Tuning a two-helix minibinder against a GatB/YqeY domain

The surface this binder covers is mostly helical. One stretch offers asparagines and small hydrophobic side chains, and another sets a leucine, a tyrosine and a glycine among charged residues. It belongs to a GatB/YqeY domain-containing protein from Chloroflexota, and the sequence used may be just one domain of that protein.

Target: MARQEFPIEQQLRKDAQDAQRARDQLKLDTLRMALNSIHNLEVARTDRKNPEYAQPLTEADCLRVLEQEVKKRNQAIPLYKQGGRLELAEKEQAELDILQTYLKSSQMSDEEIREVVSALVAENGKEFRKVMPQAAKQLKGRADGARIQGIVKELTQ

Starting binder, 90 residues: MPEEEEAAELLELMRQIRALIEELRREYAFLERIARQLKRGKPKTPQGRDAIQILNYERSKIKQKIRFLKDQLERLGRQLREILEEKEGG

A model of the two together, with the target as the first chain:
């Protein structure tokens, strides 16, 4: 019983297939690694000792995994440069650039954010204190916190 | 004052490298656990074998990063000691 992949996973997989056909090995390897990292989180949640045991994977989880992969590369790049390993820094940068495009393309429009917040308002009432934490949790990684806050304020006045 | 500032910069860089090594060790341990779970969780599909190969490759990359960072720490440590010895000798 395989779960349905989230849109970000479907895009990563499609682009990996395209990269394979184009013989773009760096992009292929990077996208396969990203898909594997998402899978690893899901596998980890099948371990009874994991505090997140049995928690279902969410789209926010997928974006958080990609954010972590970008962060690791950002941390490593200046250290490779300082250590004289410019070729490794260049490879890390190229992988980072590939991953970053998926984070940028996953940003929601203001209209999409309003739709999510409106549903939360309908569920919880026009109460900023009830709506904001849920909006922040649900929209993390897909919208800047200031944008979320502004729209929640707008819809809970 | 320049020597003190340079030593402070080296100490901060070394701290950042140690923190990154700790993060990489945690990631390595995490991937090792995932690899064990996948090996226990038969059946062996082509997708399952690919996942294990990716994990092995990623773990080897992590080990190479850690080795590089440890070597860099040793180099920076020598540089720091040289600065401190020059300050005491001067």
């Amino acid at each position: 019983m395989a779960r349905q992949e989230f849109p970000i996973e479907q895009q990563l997989r499609k682009d990996a297939q395209d990269a394979q056909r184009a013989r773009d090995q760096l992009k292929l390897d990077t996208l396969r690694m990203a898909l594997n990292s998402i899978h690893n989180l899901e596998v980890a949640r099948t371990d009874r000792k994991n505090p997140e045991y049995a928690q279902p994977l969410t789209e926010a989880d997928c974006l958080r995994v990609l954010e972590q992969e970008v962060k690791k590369r950002n941390q490593a790049i200046p250290l490779y440069k300082q250590g004289g390993r410019l070729e490794l820094a260049e490879k890390e940068q190229a992988e980072l650039d590939i991953l970053q495009t998926y984070l940028k393309s996953s940003q929601m429009s203001d209209e999409e954010i309003r739709e999510v917040v409106s549903a939360l308002v309908a569920e919880n009432g026009k109460e900023f204190r009830k709506v904001m934490p849920q909006a922040a949790k649900q929209l993390k990684g897909r919208a800047d916190g200031a944008r979320i806050q502004g729209i929640v304020k707008e819809l809970t006045q | 004052m320049p020597e003190e500032e340079e030593a402070a910069e080296l100490l901060e860089l070394m701290r950042q490298i140690r923190a990154l090594i700790e993060e990489l060790r945690r990631e390595y341990a995490f991937l090792e656990r995932i690899a064990r779970q996948l090996k226990r969780g038969k059946p062996k599909t082509p997708q399952g074998r690919d996942a294990i190969q990716i994990l092995n490759y990623e773990r080897s990359k992590i080990k190479q990063k850690i080795r590089f960072l440890k070597d860099q720490l040793e180099r920076l440590g020598r540089q720091l000691r040289e600065i401190l010895e020059e300050k005491e000798g001067g």

All structures here are computed, and each change in binding reflects a prediction model's assessment of the interface, not a measurement. Each round makes one or two substitutions in the incumbent, the best design so far.

Round 1 tries I34S+Q72F, and the variant is predicted to bind far less strongly. On the binder's first helix, I34 rests against the target's N40, V43 and A44, whereas serine offers only a hydrogen bond to N40. On the second helix, Q72 grazes the target's G83, while phenylalanine lies against both Q82 and G83. Losing the isoleucine's hydrophobic cover is a plausible cost, though this round cannot separate the substitutions. Neither is kept.

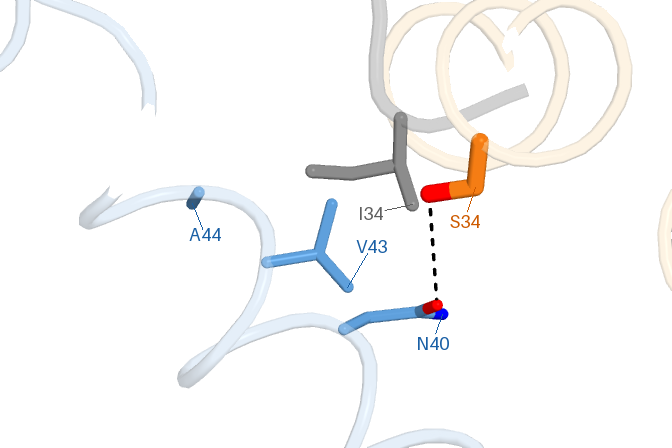
I34S beside the target's N40, V43 and A44, with the old side chain gray, the new one orange and target residues blue. These views use one predicted model apiece and draw its polar contacts as dashes; only those that persist from model to model count as bonds in the text.

In round 2, the F30D form performs far worse than the incumbent in the prediction. F30, one turn from I34, covers the target's N40 and A44. With aspartate there, the model cannot place the binder reliably. A small charged group is presumably a poor replacement for a broad nonpolar ring, and F30 stays.

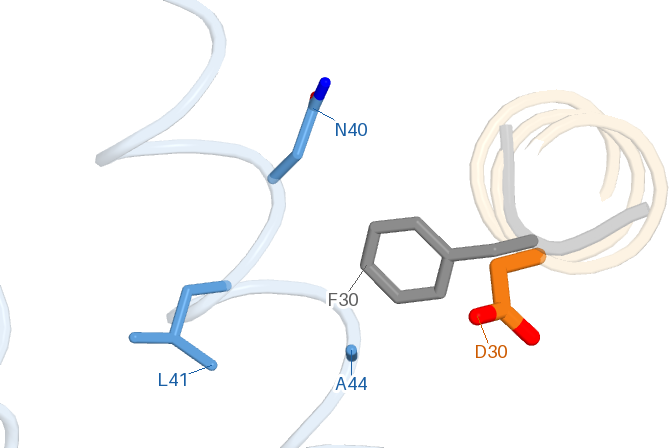
F30D with the target's N40, L41 and A44.

When E27D is modeled in round 3, the complex is destabilized. The binder's E27 lies along the target's K72 and forms a salt bridge with it, despite the like-charged target E69 nearby. Aspartate keeps the bridge but loses the packing, which suggests that length matters as well as charge. The glutamate is retained.

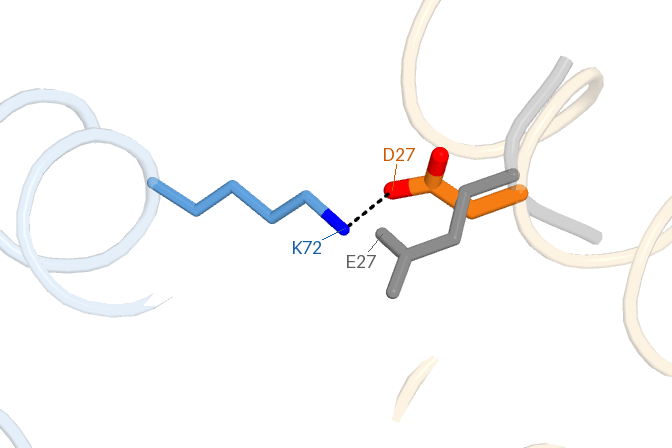
E27D with the target's K72.

Round 4 alters the binder by E23D, and its predicted grip is about as it was. E23 only brushes the target's Q75, and aspartate makes no lasting contact. The same shortening that hurt one turn away seems harmless where there is so little to lose. The incumbent stands.

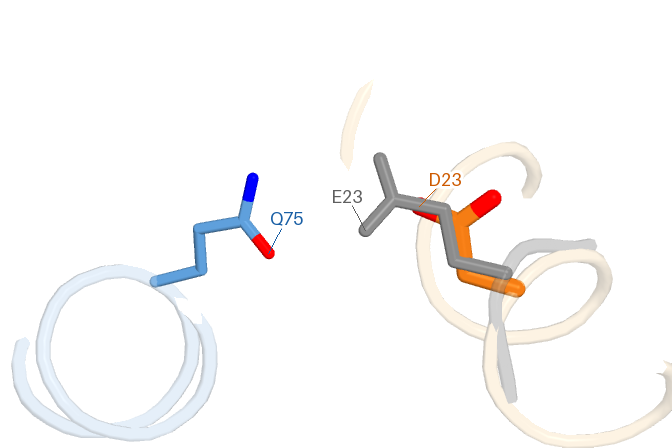
E23D with the target's Q75.

Round 5 is Q72F alone, and my read of the prediction is a gain in affinity. The ring settles against the target's Q82 and G83, and the binder's R75 gains a hydrogen bond to the G83 backbone. Glycine has no side chain, so it likely leaves room for a flat ring to lie close. Q72F enters the incumbent, and the result points to I34S as the trouble in round 1.

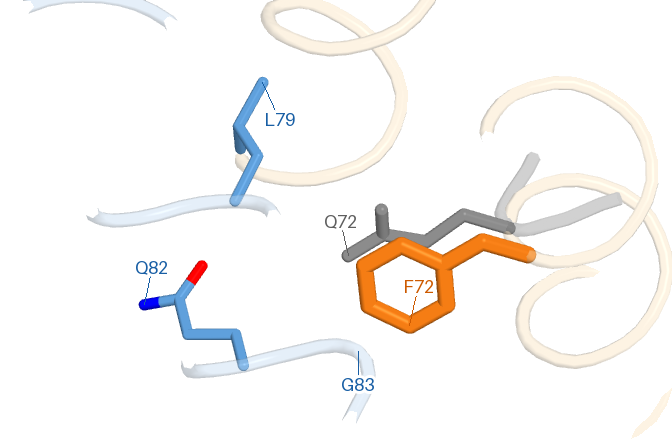
Q72F with the target's L79, Q82 and G83.

Round 6 brings the mutant E27S+F72M, with predicted binding greatly diminished. Serine trades the salt bridge to the target's K72 for a hydrogen bond. Methionine touches the target's L79, Q82 and G83, but the hydrogen bond from the binder's R75 disappears, and its K65 ends up near the target's like-charged R73. Either substitution could be responsible, and both are dropped.

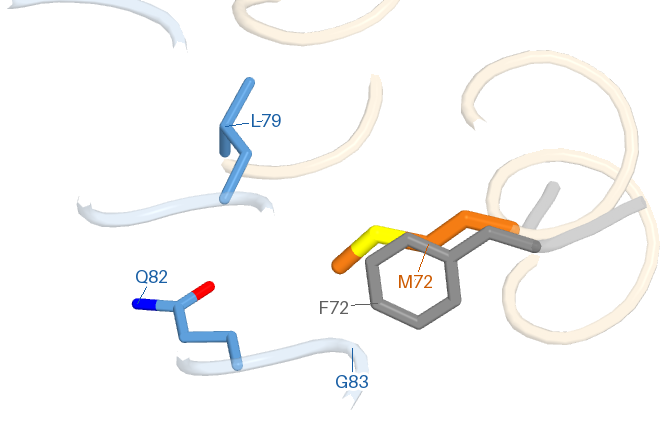
F72M with the target's L79, Q82 and G83.

The I34V+Q37R variant of round 7 is expected to bind about as strongly as the incumbent. Valine holds on to the target's N40 and V43 but falls short of A44. Q37 hydrogen-bonds to the target's T46 and the backbone of V43; arginine gives up the latter bond, adds one to the T46 backbone and reaches D47. Both may be harmless, or a gain may offset a loss. The pair is not adopted.

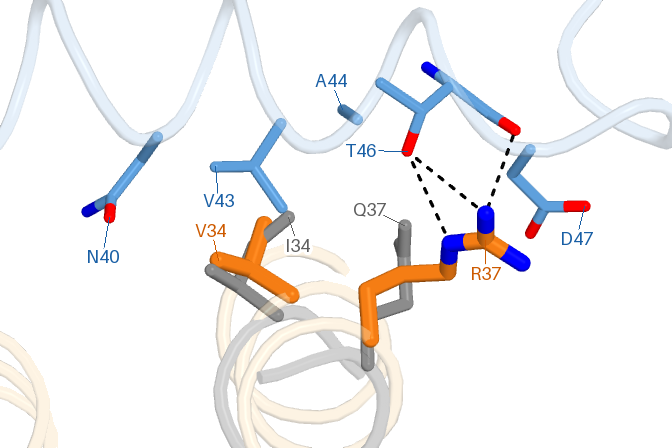
Q37R and I34V with the target's N40, V43, A44, T46 and D47.

In round 8, the F68Y+L69N form fares far worse than the incumbent in the model. On the second helix, F68 sits against the target's Y80, G83 and R85, and L69 meets L79. The variant has no dependable bound arrangement. Both substitutions add polarity to a largely nonpolar contact, a likely problem, although I can't divide the blame. Both are discarded.

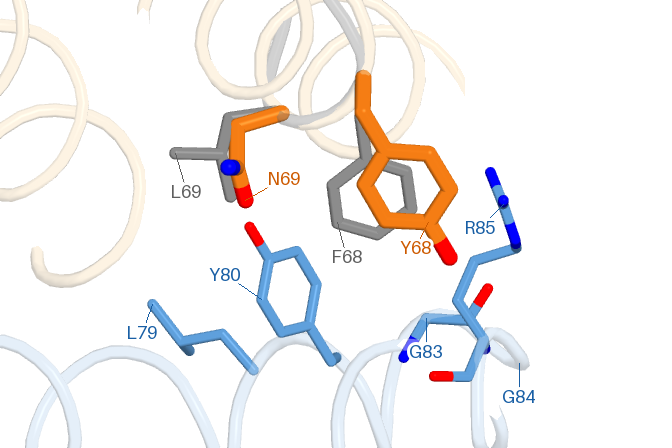
F68Y and L69N laid onto the earlier design's pose, with the target's L79, Y80, G83, G84 and R85.

Modeling E23Q+K65E in round 9 leaves the complex severely destabilized, with the binder's placement uncertain. E23 hardly reaches the target's Q75, but K65 forms a salt bridge with the target's E92, and glutamate would turn that attraction into repulsion. I suspect the charge reversal, though neither substitution is tested alone. The incumbent is unchanged.

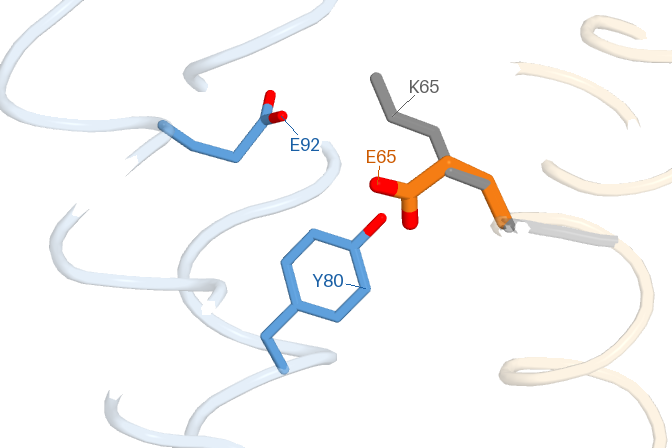
K65E laid onto the earlier design's pose, with the target's Y80 and E92.

Round 10 changes the binder by L69I, and its computed hold is loosened sharply. Leucine touches the target's L79, while the isoleucine variant yields no trustworthy complex. That single contact doesn't explain so large an effect. Isoleucine branches closer to the backbone and may fit or support the helix less well, so this site may need leucine's shape as well as its nonpolar character. L69 remains.

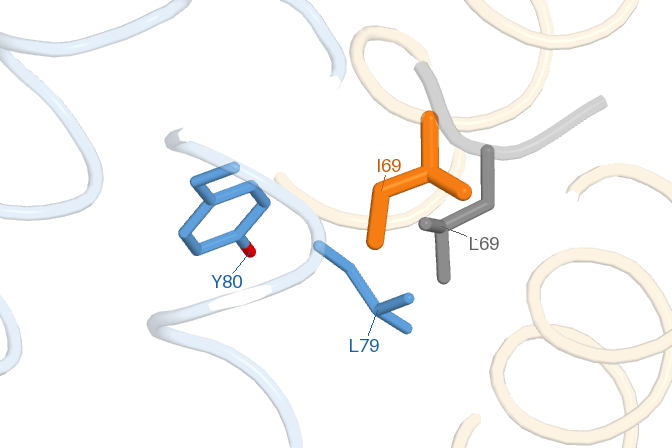
L69I with the target's L79 and Y80.

For L13T in round 11, I read the model as showing a gain in affinity. L13, early in the first helix, leans on the target's Q82, while threonine only skims Q82 and L79. The binder's Q16 now meets L79, and its L69 loses that contact. Perhaps the smaller residue lets the helices settle differently, but the contacts give no clear explanation. L13T is carried forward.

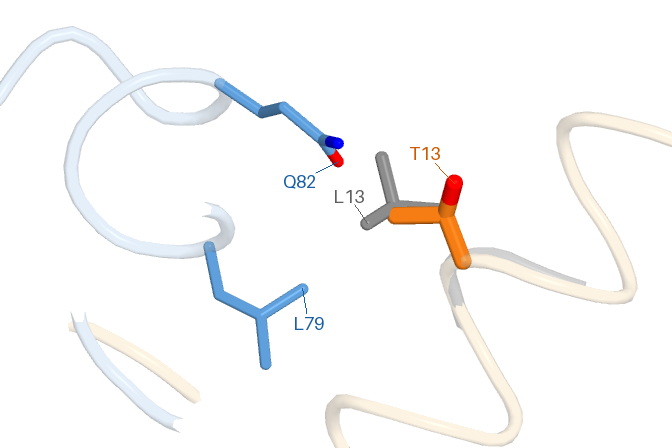
L13T with the target's L79 and Q82.

Round 12 gives the mutant E27L, and modeled binding is heavily diminished. Leucine removes the repulsion from the target's E69 but cannot form the salt bridge to K72, and no convincing pose emerges. Taken with the aspartate and serine variants, this suggests the position needs both a negative charge and glutamate's reach. E27 stays.

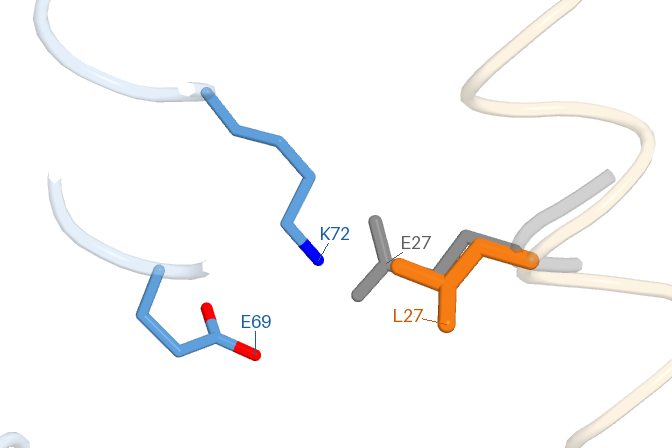
E27L with the target's E69 and K72.

Round 13's F30W+F68L variant is predicted to bind about as strongly as the incumbent. Tryptophan covers the target's N40 and A44 just as phenylalanine does, apparently doing the job that aspartate could not. Leucine at binder position 68 keeps the target's R85 but loses Y80 and G83. Neither substitution is taken up.

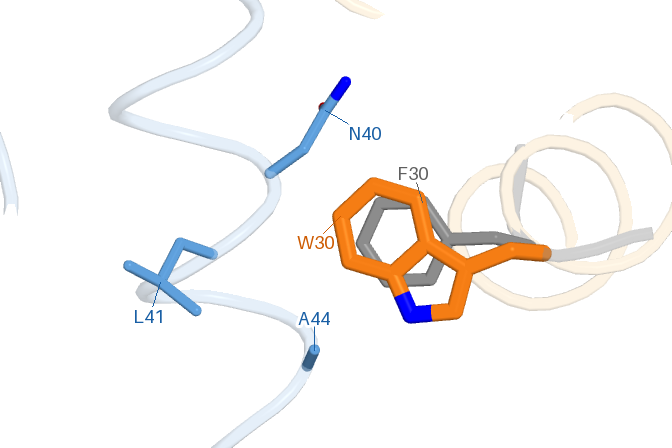
F30W with the target's N40, L41 and A44.

In round 14, the F68L form alone performs on a par with the incumbent in the prediction. Again only the contact with the target's R85 survives, so the ring's contacts with Y80 and G83 seem dispensable. It also implies that F30W is roughly neutral, with no hidden trade-off in the previous round. F68 is kept.

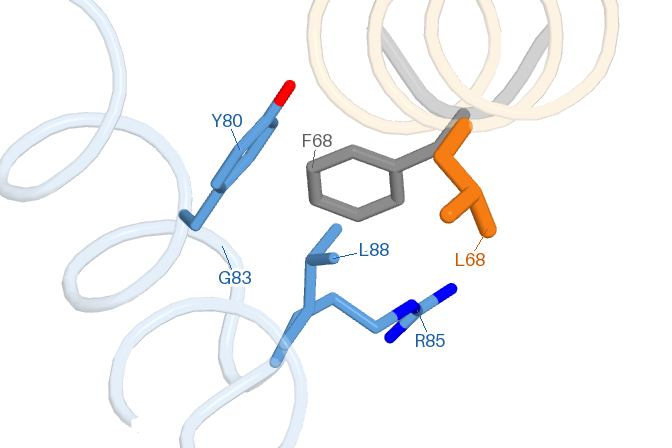
F68L with the target's Y80, G83, R85 and L88.

With Q16K+K61R modeled in round 15, the complex is stabilized. Lysine at binder position 16 keeps glutamine's contact with the target's L79. On the second helix, K61 scarcely reaches the target's E95, whereas arginine forms salt bridges with both E92 and E95, despite the target's positive R73 and K91 nearby. The binder's K65 also gains contact with the target's L88. Arginine's broad charged tip is the likelier source of the gain, but the two substitutions are only tested together. Both join the incumbent.

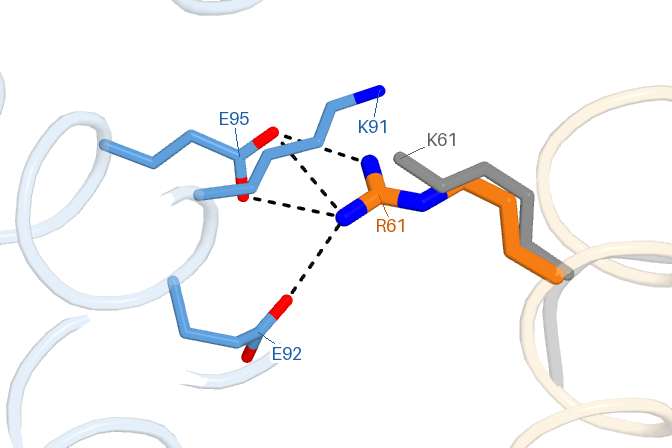
K61R with the target's K91, E92 and E95.

Round 16 alters the binder by E86M, leaving its predicted grip essentially unchanged. The position lies near the end of the second helix, where neither glutamate nor methionine makes steady contact with the target. The substitution is not kept.

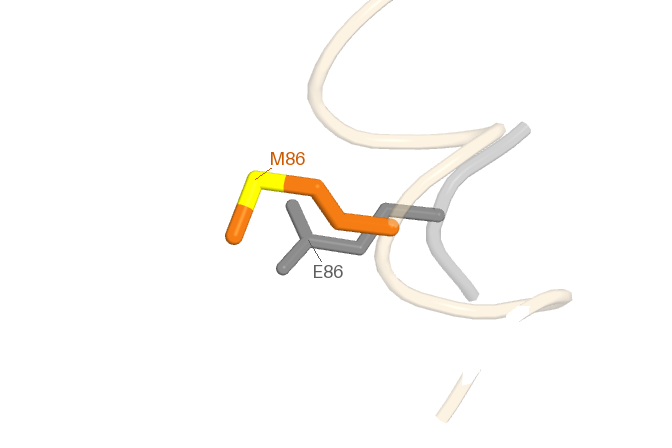
E86M, with no target residue close enough to be drawn.

The best design overall carries L13T+Q16K+K61R+Q72F. It is predicted to bind far better than the starting binder, and the model is confident in its interface.

Final binder: MPEEEEAAELLETMRKIRALIEELRREYAFLERIARQLKRGKPKTPQGRDAIQILNYERSRIKQKIRFLKDFLERLGRQLREILEEKEGG

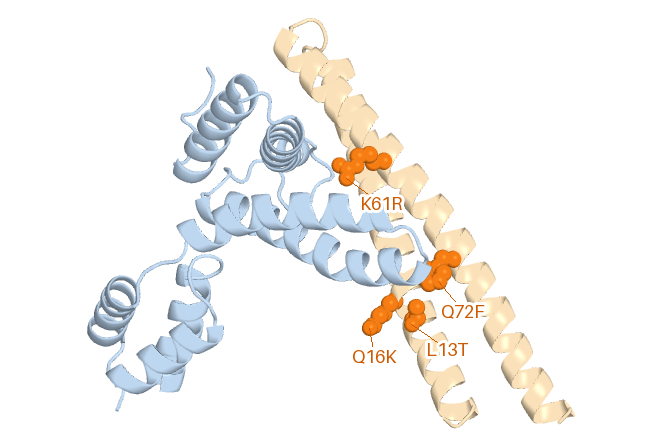
The whole final complex, with the target pale blue, the binder pale orange and side chains that differ from the start as orange spheres.

For this target, the predictions favor nonpolar cover on two patches. Over the target's N40, V43 and A44, they favor an aromatic at binder position 30 and a hydrophobic residue at 34. Over the target's L79 to G83, they favor phenylalanine at binder position 72 and leucine at 69, with I17 and L20 also covering L79. Position 68 accepts phenylalanine or leucine, and threonine does better than leucine at 13.

Between the patches, the predictions favor matched charges on long side chains: glutamate at binder position 27 for the target's K72, lysine at 65 for its E92, and probably arginine at 61 for E92 and E95, an arginine tested only alongside K16. They argue against small polar residues at binder positions 30 and 34, isoleucine at 69, shortening or neutralizing E27, and probably a negative charge at 65. Positions 23 and 86 hardly meet the target or miss it altogether, and the single substitutions tried there make no real predicted difference.